Target, the ribosomal subunit interface protein from Planctomycetota: MQIKISTRHGELAPEQRERLEEKAQKLTKFGRLMAIEIATLHEKGAWSVEFQVSAEHKNDFVATETGPTLEGATDQCLHKIESQLKRYKEKTQNHKGDVPQSGVPSRSAGLAPGEAE

Starting nanobody, numbered sequentially along the chain: QVQLVESGGGLVQAGGSLRLSCAASGFTPSRYARGWYRQAPGKEREFVAAILWLLEGTYYADSVKGRFTISRDNAKNTVYLQMNSLKPEDTAVYYCAVLRFSGNVFRLEYLYWGQGTQVTVSS

Co-folded model of the target and the binder:
């Protein structure tokens, strides 16, 4: 498994990069992962973090969060990814029944196209 | 008010190319993933392509891999779909969408949805 971290502006301190890798590595407890890709951006006083986690059978899971700290945005991404990986692991261990199908969107709850203000 | 406006559709011969555009207004769309979906008559709407915001990673339906390319211009709040080597099977209304990333890439939920642009590929 490979963990790749990239930044869009500047560079992470070595300690920040190491901490991010340690947190990402803990995702492996939820199943066999092929790759974890992470991008960070620090801009205008906010941190944005995006995770792309590749599991087996071409299942990719993503999360994107923005917040005032790198650690906070990272933790929010991890919680979302962990939740999805737990669901995926439970389904695959209980009789591979509900593998996500490709391609069909669903509407957001409570919004129709063009209704946002 | 959020608006997504697709353009660039039309009639083209098999083997030809088209470039679709999706301009967004009424919010700051550069911070969201964007995607393209299509619906042929009598069929369910299907995923075509998506592009992540920060990683800029791209995803394609198997039926279009190697022929279609998604890209974005954040300064113009616009997403493009370059469609090459078009086939009659690509005939559909193409919709762009702003996507909520919170799980599996192929089961993403959209936040906003355009009115669509017709693509017709003649044999």
């Amino acid at each position: 498994m490979q963990i790749k971290i990239s930044t869009r502006h500047g560079e992470l301190a070595p300690e920040q990069r190491e901490r991010l890798e340690e947190k990402a590595q803990k995702l492996t407890k939820f199943g066999r992962l092929m790759a974890i890709e992470i991008a960070t951006l620090h801009e205008k006083g906010a941190w944005s973090v995006e995770f792309q986690v590749s599991a087996e059978h071409k299942n990719d899971f993503v999360a994107t969060e923005t917040g005032p700290t790198l650690e906070g945005a990272t933790d929010q991404c991890l919680h979302k990814i962990e939740s999805q990986l737990k669901r995926y692991k439970e389904k695959t261990q209980n009789h591979k029944g509900d593998v996500p199908q490709s391609g069909v969107p669903s509407r957001s709850a409570g919004l129709a196209p063009g209704e946002a203000e | 008010q959020v608006q997504l406006v697709e353009s660039g559709g039309g009639l083209v011969q098999a083997g030809g190319s088209l470039r679709l555009s999706c301009a967004a207004s009424g919010f700051t769309p550069s911070r969201y993933a964007r995607g393209w979906y299509r619906q042929a008559p009598g069929k369910e709407r299907e995923f075509v392509a998506a592009i992540l915001w920060l990683l800029e990673g791209t995803y394609y339906a198997d039926s279009v891999k190697g022929r279609f390319t998604i890209s974005r211009d954040n300064a113009k709040n616009t997403v493009y779909l370059q469609m090459n080597s078009l086939k009659p099977e690509d005939t559909a209304v193409y919709y762009c969408a702003v996507l909520r990333f919170s799980g599996n890439v192929f089961r993403l939920e959209y936040l906003y949805w355009g009115q669509g642009t017709q693509v017709t590929v003649s044999s």

All structures and outcomes here are computed predictions, not laboratory measurements.

## Variant 1: N104T+L108M

In the binder's CDR3, N104 hydrogen-bonded to target N59 and rested against F61, while L108 grazed V62. Our model estimated that N104T+L108M diminished binding, and the pair was dropped. No reliable pose emerged. The shorter threonine may not have reached N59, though neither change was tested alone.

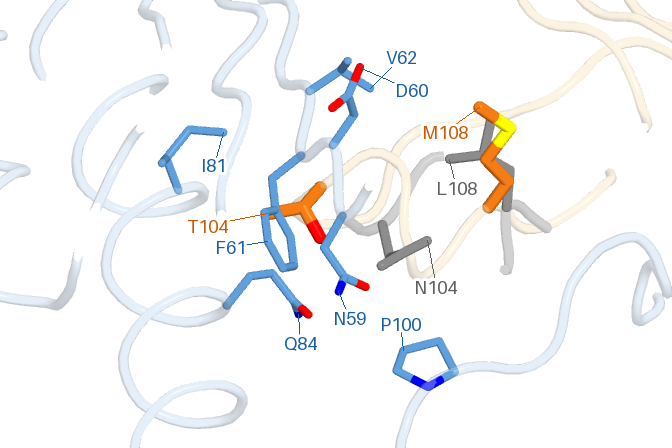
N104T+L108M overlaid on the earlier pose near target N59, F61 and V62, with old side chains gray, new ones orange and target residues blue. The close-ups each come from a single predicted structure, whose polar contacts are dashed; some don't hold up in repeat predictions, and the text doesn't count them.

## Variant 2: L111I

CDR3 residue L111 only brushed target S108. Against the running best, L111I likely lost heavily on binding and was discarded. The binder could not be placed with confidence. So faint a contact did not explain this; perhaps isoleucine's branching near the backbone disturbed the loop.

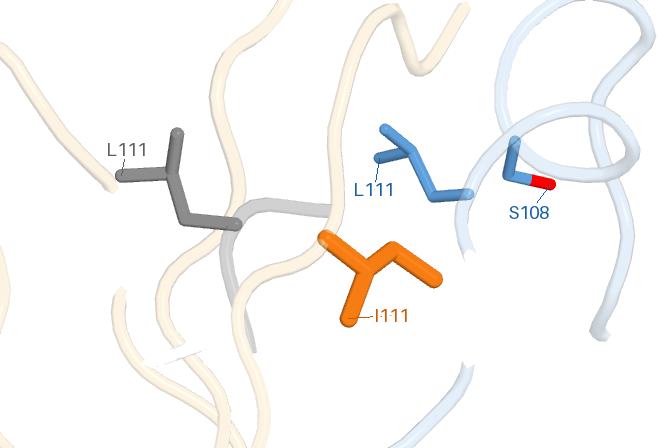
Binder change L111I beside target S108 and L111.

## Variant 3: R107Q

R107, in CDR3, had no lasting contact with the target. With R107Q, the complex was predicted to hold about as well as before, so the starting design remained the running best. The pose shifted and Q107 hydrogen-bonded to target D98. The arginine appeared dispensable.

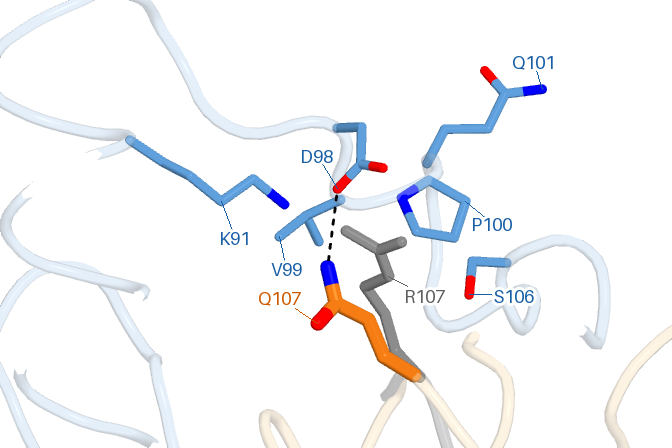
R107Q near target K91, D98 and P100.

## Variant 4: F101R+R107K

In CDR3, F101 lay against target V62, while R107 lacked a steady partner. When F101R+R107K went into the binder, predicted affinity fell sharply, and neither change was kept. No dependable pose remained. Replacing a hydrophobic ring with a charge may have contributed, but the effects could not be separated.

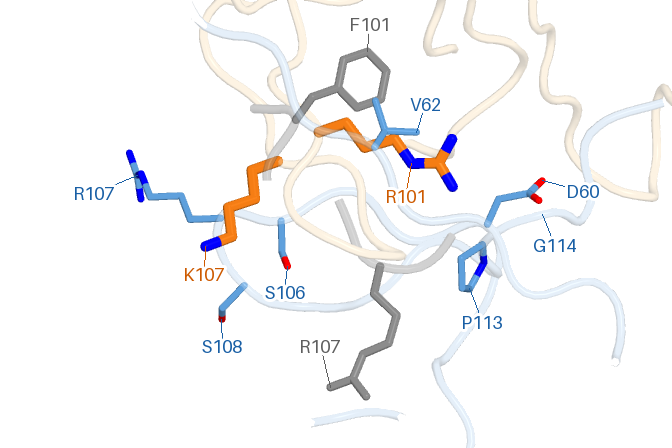
F101R+R107K near target D60, V62 and R107.

## Variant 5: L54Y

L54, in CDR2, nestled among the target's strand residues A39, L41, S48, V49 and E50, its backbone hydrogen-bonding to R8 and E50. Our model estimated that L54Y greatly diminished binding, so leucine stayed. The pose became uncertain, suggesting that tyrosine was too bulky for this spot.

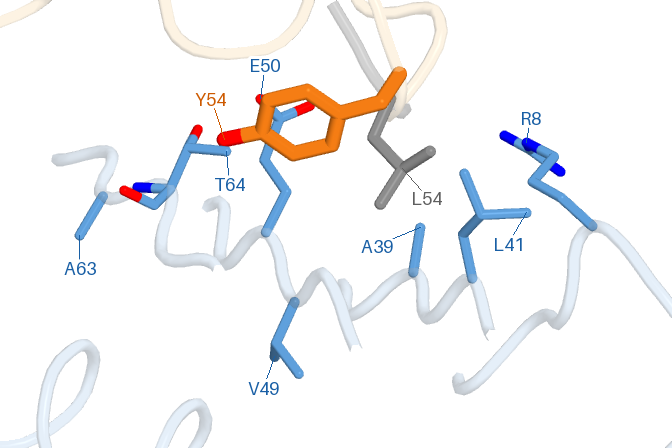
L54Y overlaid on the earlier pose among target R8, A39, L41 and E50.

## Variant 6: R100E+R107E

In CDR3, R100 grazed target S108, and R107 had no regular partner. Against the running best, R100E+R107E likely won on binding, and both changes were carried forward. The pose shifted, but neither glutamate made a steady contact to explain the gain. A more negative loop may have suited the target's basic helix residues K80, R87 and K91.

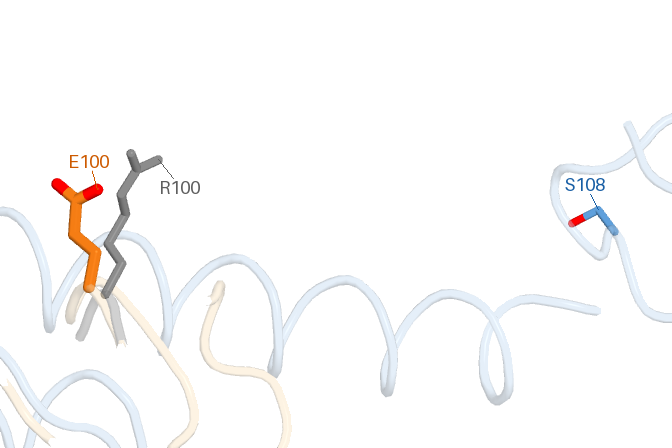
R100E, from R100E+R107E, beside target S108.

## Variant 7: L52Y+L55D

In CDR2, L52 leaned on target Q52 and V62. L55 lay across E37, A39, E50 and Q52, with a backbone hydrogen bond to E50. Owing to L52Y+L55D, the complex was predicted to weaken, and the pair was rejected.

The binder took a different pose. Y52 met target G67, P68, G72 and Q76 and hydrogen-bonded to T69. D55 hydrogen-bonded to Q76 and H79 but sat near the like-charged D75. These contacts apparently did not make up for those the leucines had made on the strands.

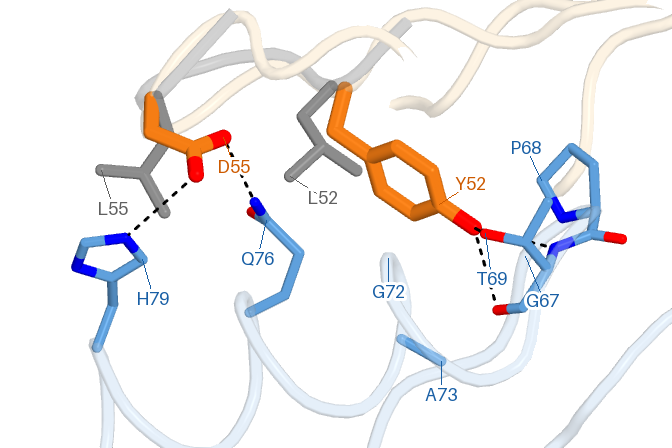
L52Y+L55D near target P68, T69, Q76 and H79, with the old binder overlaid on the new pose.

## Variant 8: L54W+G103Y

L54 occupied its site by target A39 and L41, while CDR3's G103 paired backbone to backbone with V62. With L54W+G103Y in the binder, predicted affinity dropped steeply, and both were discarded. No credible pose was found. Tryptophan could have crowded the leucine's site, or tyrosine could have disrupted the backbone pairing.

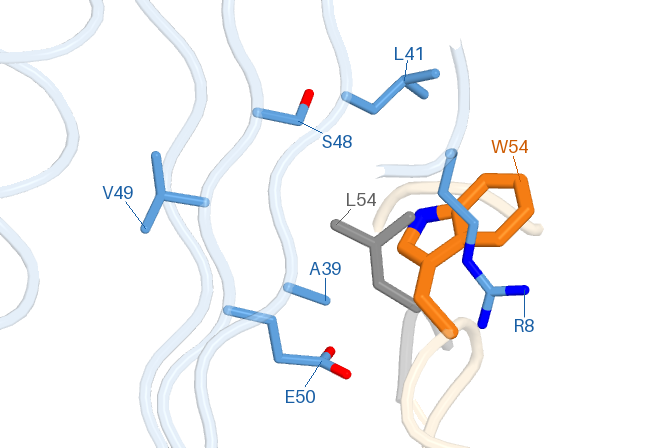
L54W, from L54W+G103Y, overlaid on the earlier pose near target A39, L41 and E50.

## Variant 9: L54Y+E56K

Alongside L54 and its strand contacts, CDR2's E56 lightly touched target R8 and E50. Our model estimated that L54Y+E56K severely diminished binding, so the running best stood. The placement was again unreliable. Tyrosine alone had done similar damage, leaving the lysine's effect unknown.

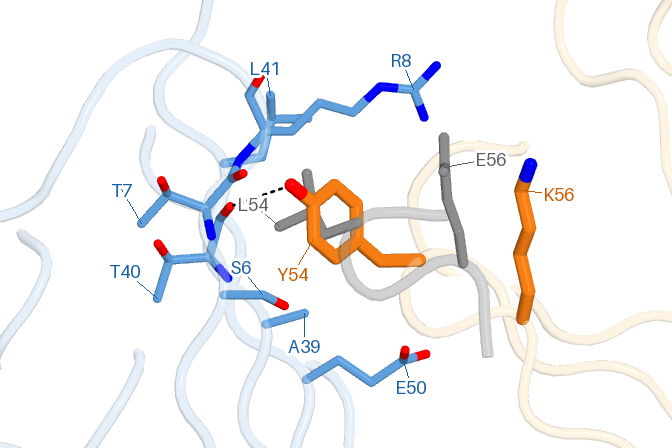
L54Y+E56K near target R8, A39, L41 and E50.

## Variant 10: L52Y+F101I

Binder L52 contacted target Q52 and V62, and F101 covered V62 and T64. Against the running best, L52Y+F101I likely lost by a wide margin on binding and was set aside. The model settled on no clear pose. Both residues bore on V62, so reshaping them together may have spoiled the fit there.

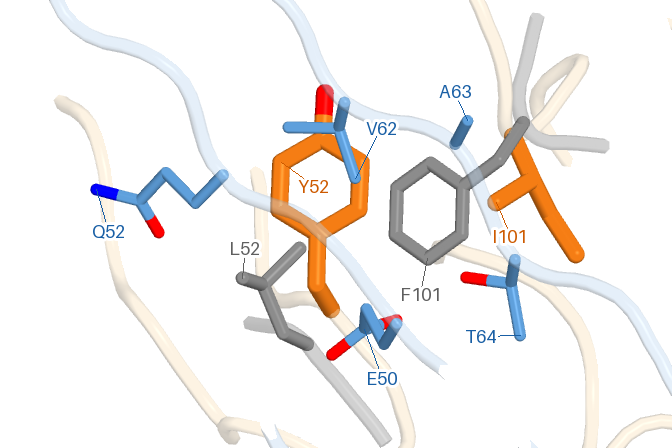
L52Y+F101I near target Q52, V62 and T64.

## Variant 11: L54E

L54 still made nonpolar contact with target A39, L41 and V49, next to E50. Owing to L54E, the complex was predicted to weaken greatly, and leucine was retained. No trustworthy pose resulted. A carboxylate was probably ill suited to a partly hydrophobic site beside another glutamate.

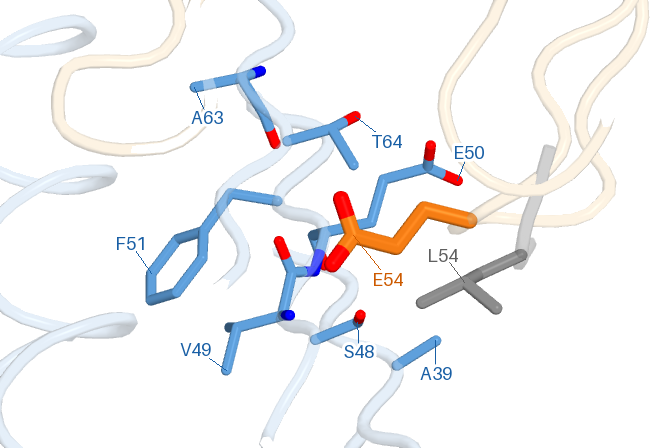
L54E overlaid on the earlier pose near target A39, V49 and E50.

## Variant 12: L55F

Binder L55 rested on target E37, A39, E50 and Q52. When L55F was introduced, predicted affinity fell sharply, and the change was dropped. The binder lost its well-defined placement. Hydrophobicity alone seemed insufficient: the rigid ring may have dislodged the backbone from E50.

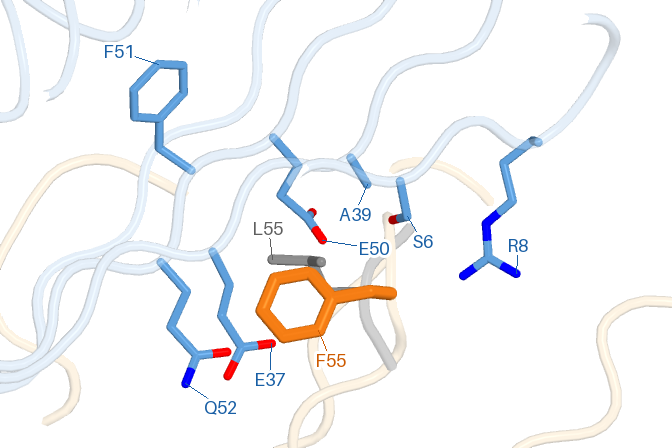
L55F overlaid on the earlier pose near target E37, A39, E50 and Q52.

## Variant 13: E56D+F101R

Binder E56 skimmed target R8 and E50, while F101 sat on V62 and T64. Our model estimated that E56D+F101R left binding about the same, so the pair was not adopted.

In a shifted pose, D56 had no steady partner, R101 paired its backbone with target T64, and binder S102 met A63. Framework K65 approached the like-charged target K58. Gains and losses may have cancelled. Since F101R had also been in variant 4, its effect seemed to depend on the surrounding sequence.

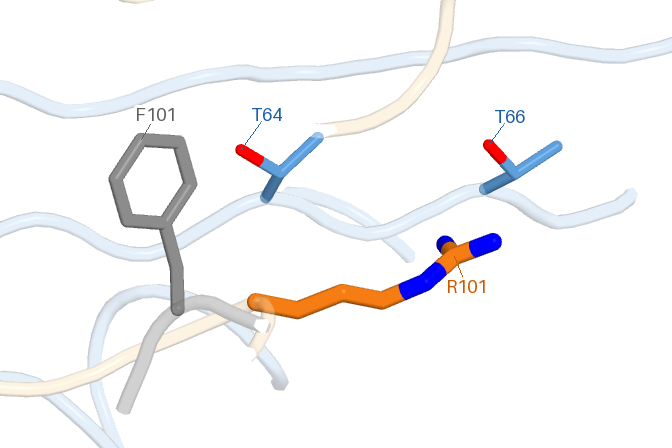
F101R, from E56D+F101R, near target T64 and T66, with the old binder overlaid on the new pose.

## Variant 14: G57S

G57, in CDR2, made only glancing contact with target Q52. Against the running best, G57S likely won on binding and was carried forward. S57 hydrogen-bonded to Q52, while the pose shifted and binder L55 stopped packing against E50. A small hydroxyl side chain probably supplied a polar partner without crowding the loop.

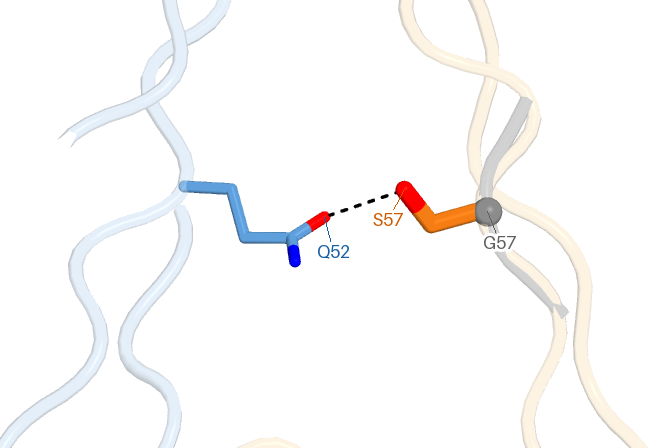
G57S beside target Q52, with the old binder overlaid on the new pose.

## Variant 15: L54F

L54 now contacted target A39, L41, S48 and E50, with backbone hydrogen bonds to R8 and E50. Owing to L54F, the complex was predicted to weaken substantially, and the change was rejected.

F54 touched the same residues but lost the hydrogen bond to E50. As the pose shifted, binder R72 neared the like-charged target R8, and a salt bridge that binder E100 had by then formed with target K80 disappeared. The larger ring seemed to push the binder out of alignment.

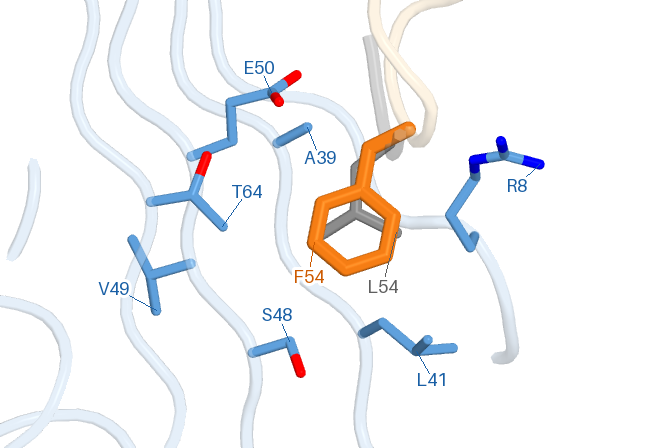
L54F among target R8, A39, L41, S48 and E50.

## Variant 16: W53A

W53, in CDR2, lay against target L41, S48 and T64, its backbone hydrogen-bonding to E50. With W53A in the binder, predicted affinity rose, and this became the running best. The pose shifted, and A53 kept only the backbone bond. Lost contacts did not explain a gain, but removing the bulky indole may have let the loop settle better.

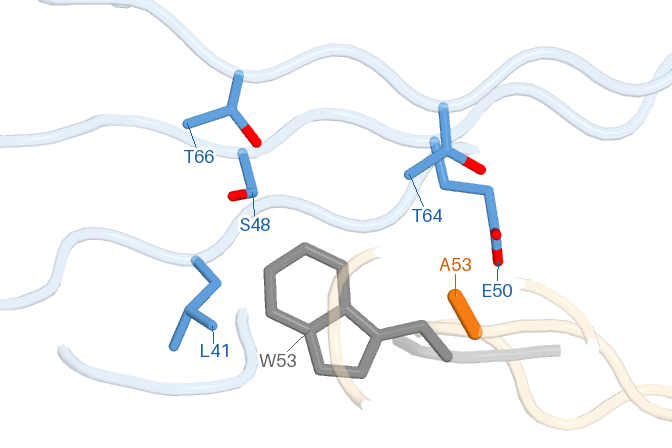
W53A near target L41, S48, E50 and T64.

## Final design

The best design overall carried W53A+G57S+R100E+R107E. It was predicted to bind far better than the start, with a confidently modelled interface.

Final sequence: QVQLVESGGGLVQAGGSLRLSCAASGFTPSRYARGWYRQAPGKEREFVAAILALLESTYYADSVKGRFTISRDNAKNTVYLQMNSLKPEDTAVYYCAVLEFSGNVFELEYLYWGQGTQVTVSS

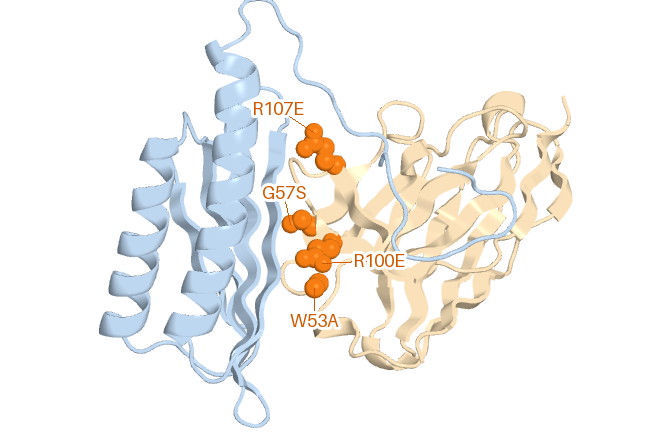
The whole final complex, with the target pale blue, the binder pale orange and the changed side chains as orange spheres.

## What this target wants

The predictions favored a CDR2 fitted closely to the target's strands, with the backbone of binder residues 53 to 55 hydrogen-bonding to target E50. Leucine suited position 54, against A39, L41 and V49, where every aromatic or acidic replacement lowered predicted binding sharply. Leucines at 52 and 55 also outperformed the variants tried, though 52 was never changed alone. Alanine was preferred to tryptophan at 53, and serine to glycine at 57, where it joined binder Y59 in hydrogen-bonding to target Q52.

In CDR3, the favored design kept F101 on target V62, N104's amide at N59 and V105's backbone paired with D60. Glutamates at 100 and 107, tested only together, ultimately formed salt bridges with target K80 and K91. Binder L108, Y110 and framework W113 contacted the target's C-terminal tail.

The predictions argued against aromatic bulk at binder positions 53 to 55, negative charge at 54, and isoleucine in place of the binder's L111, despite how little that leucine touched.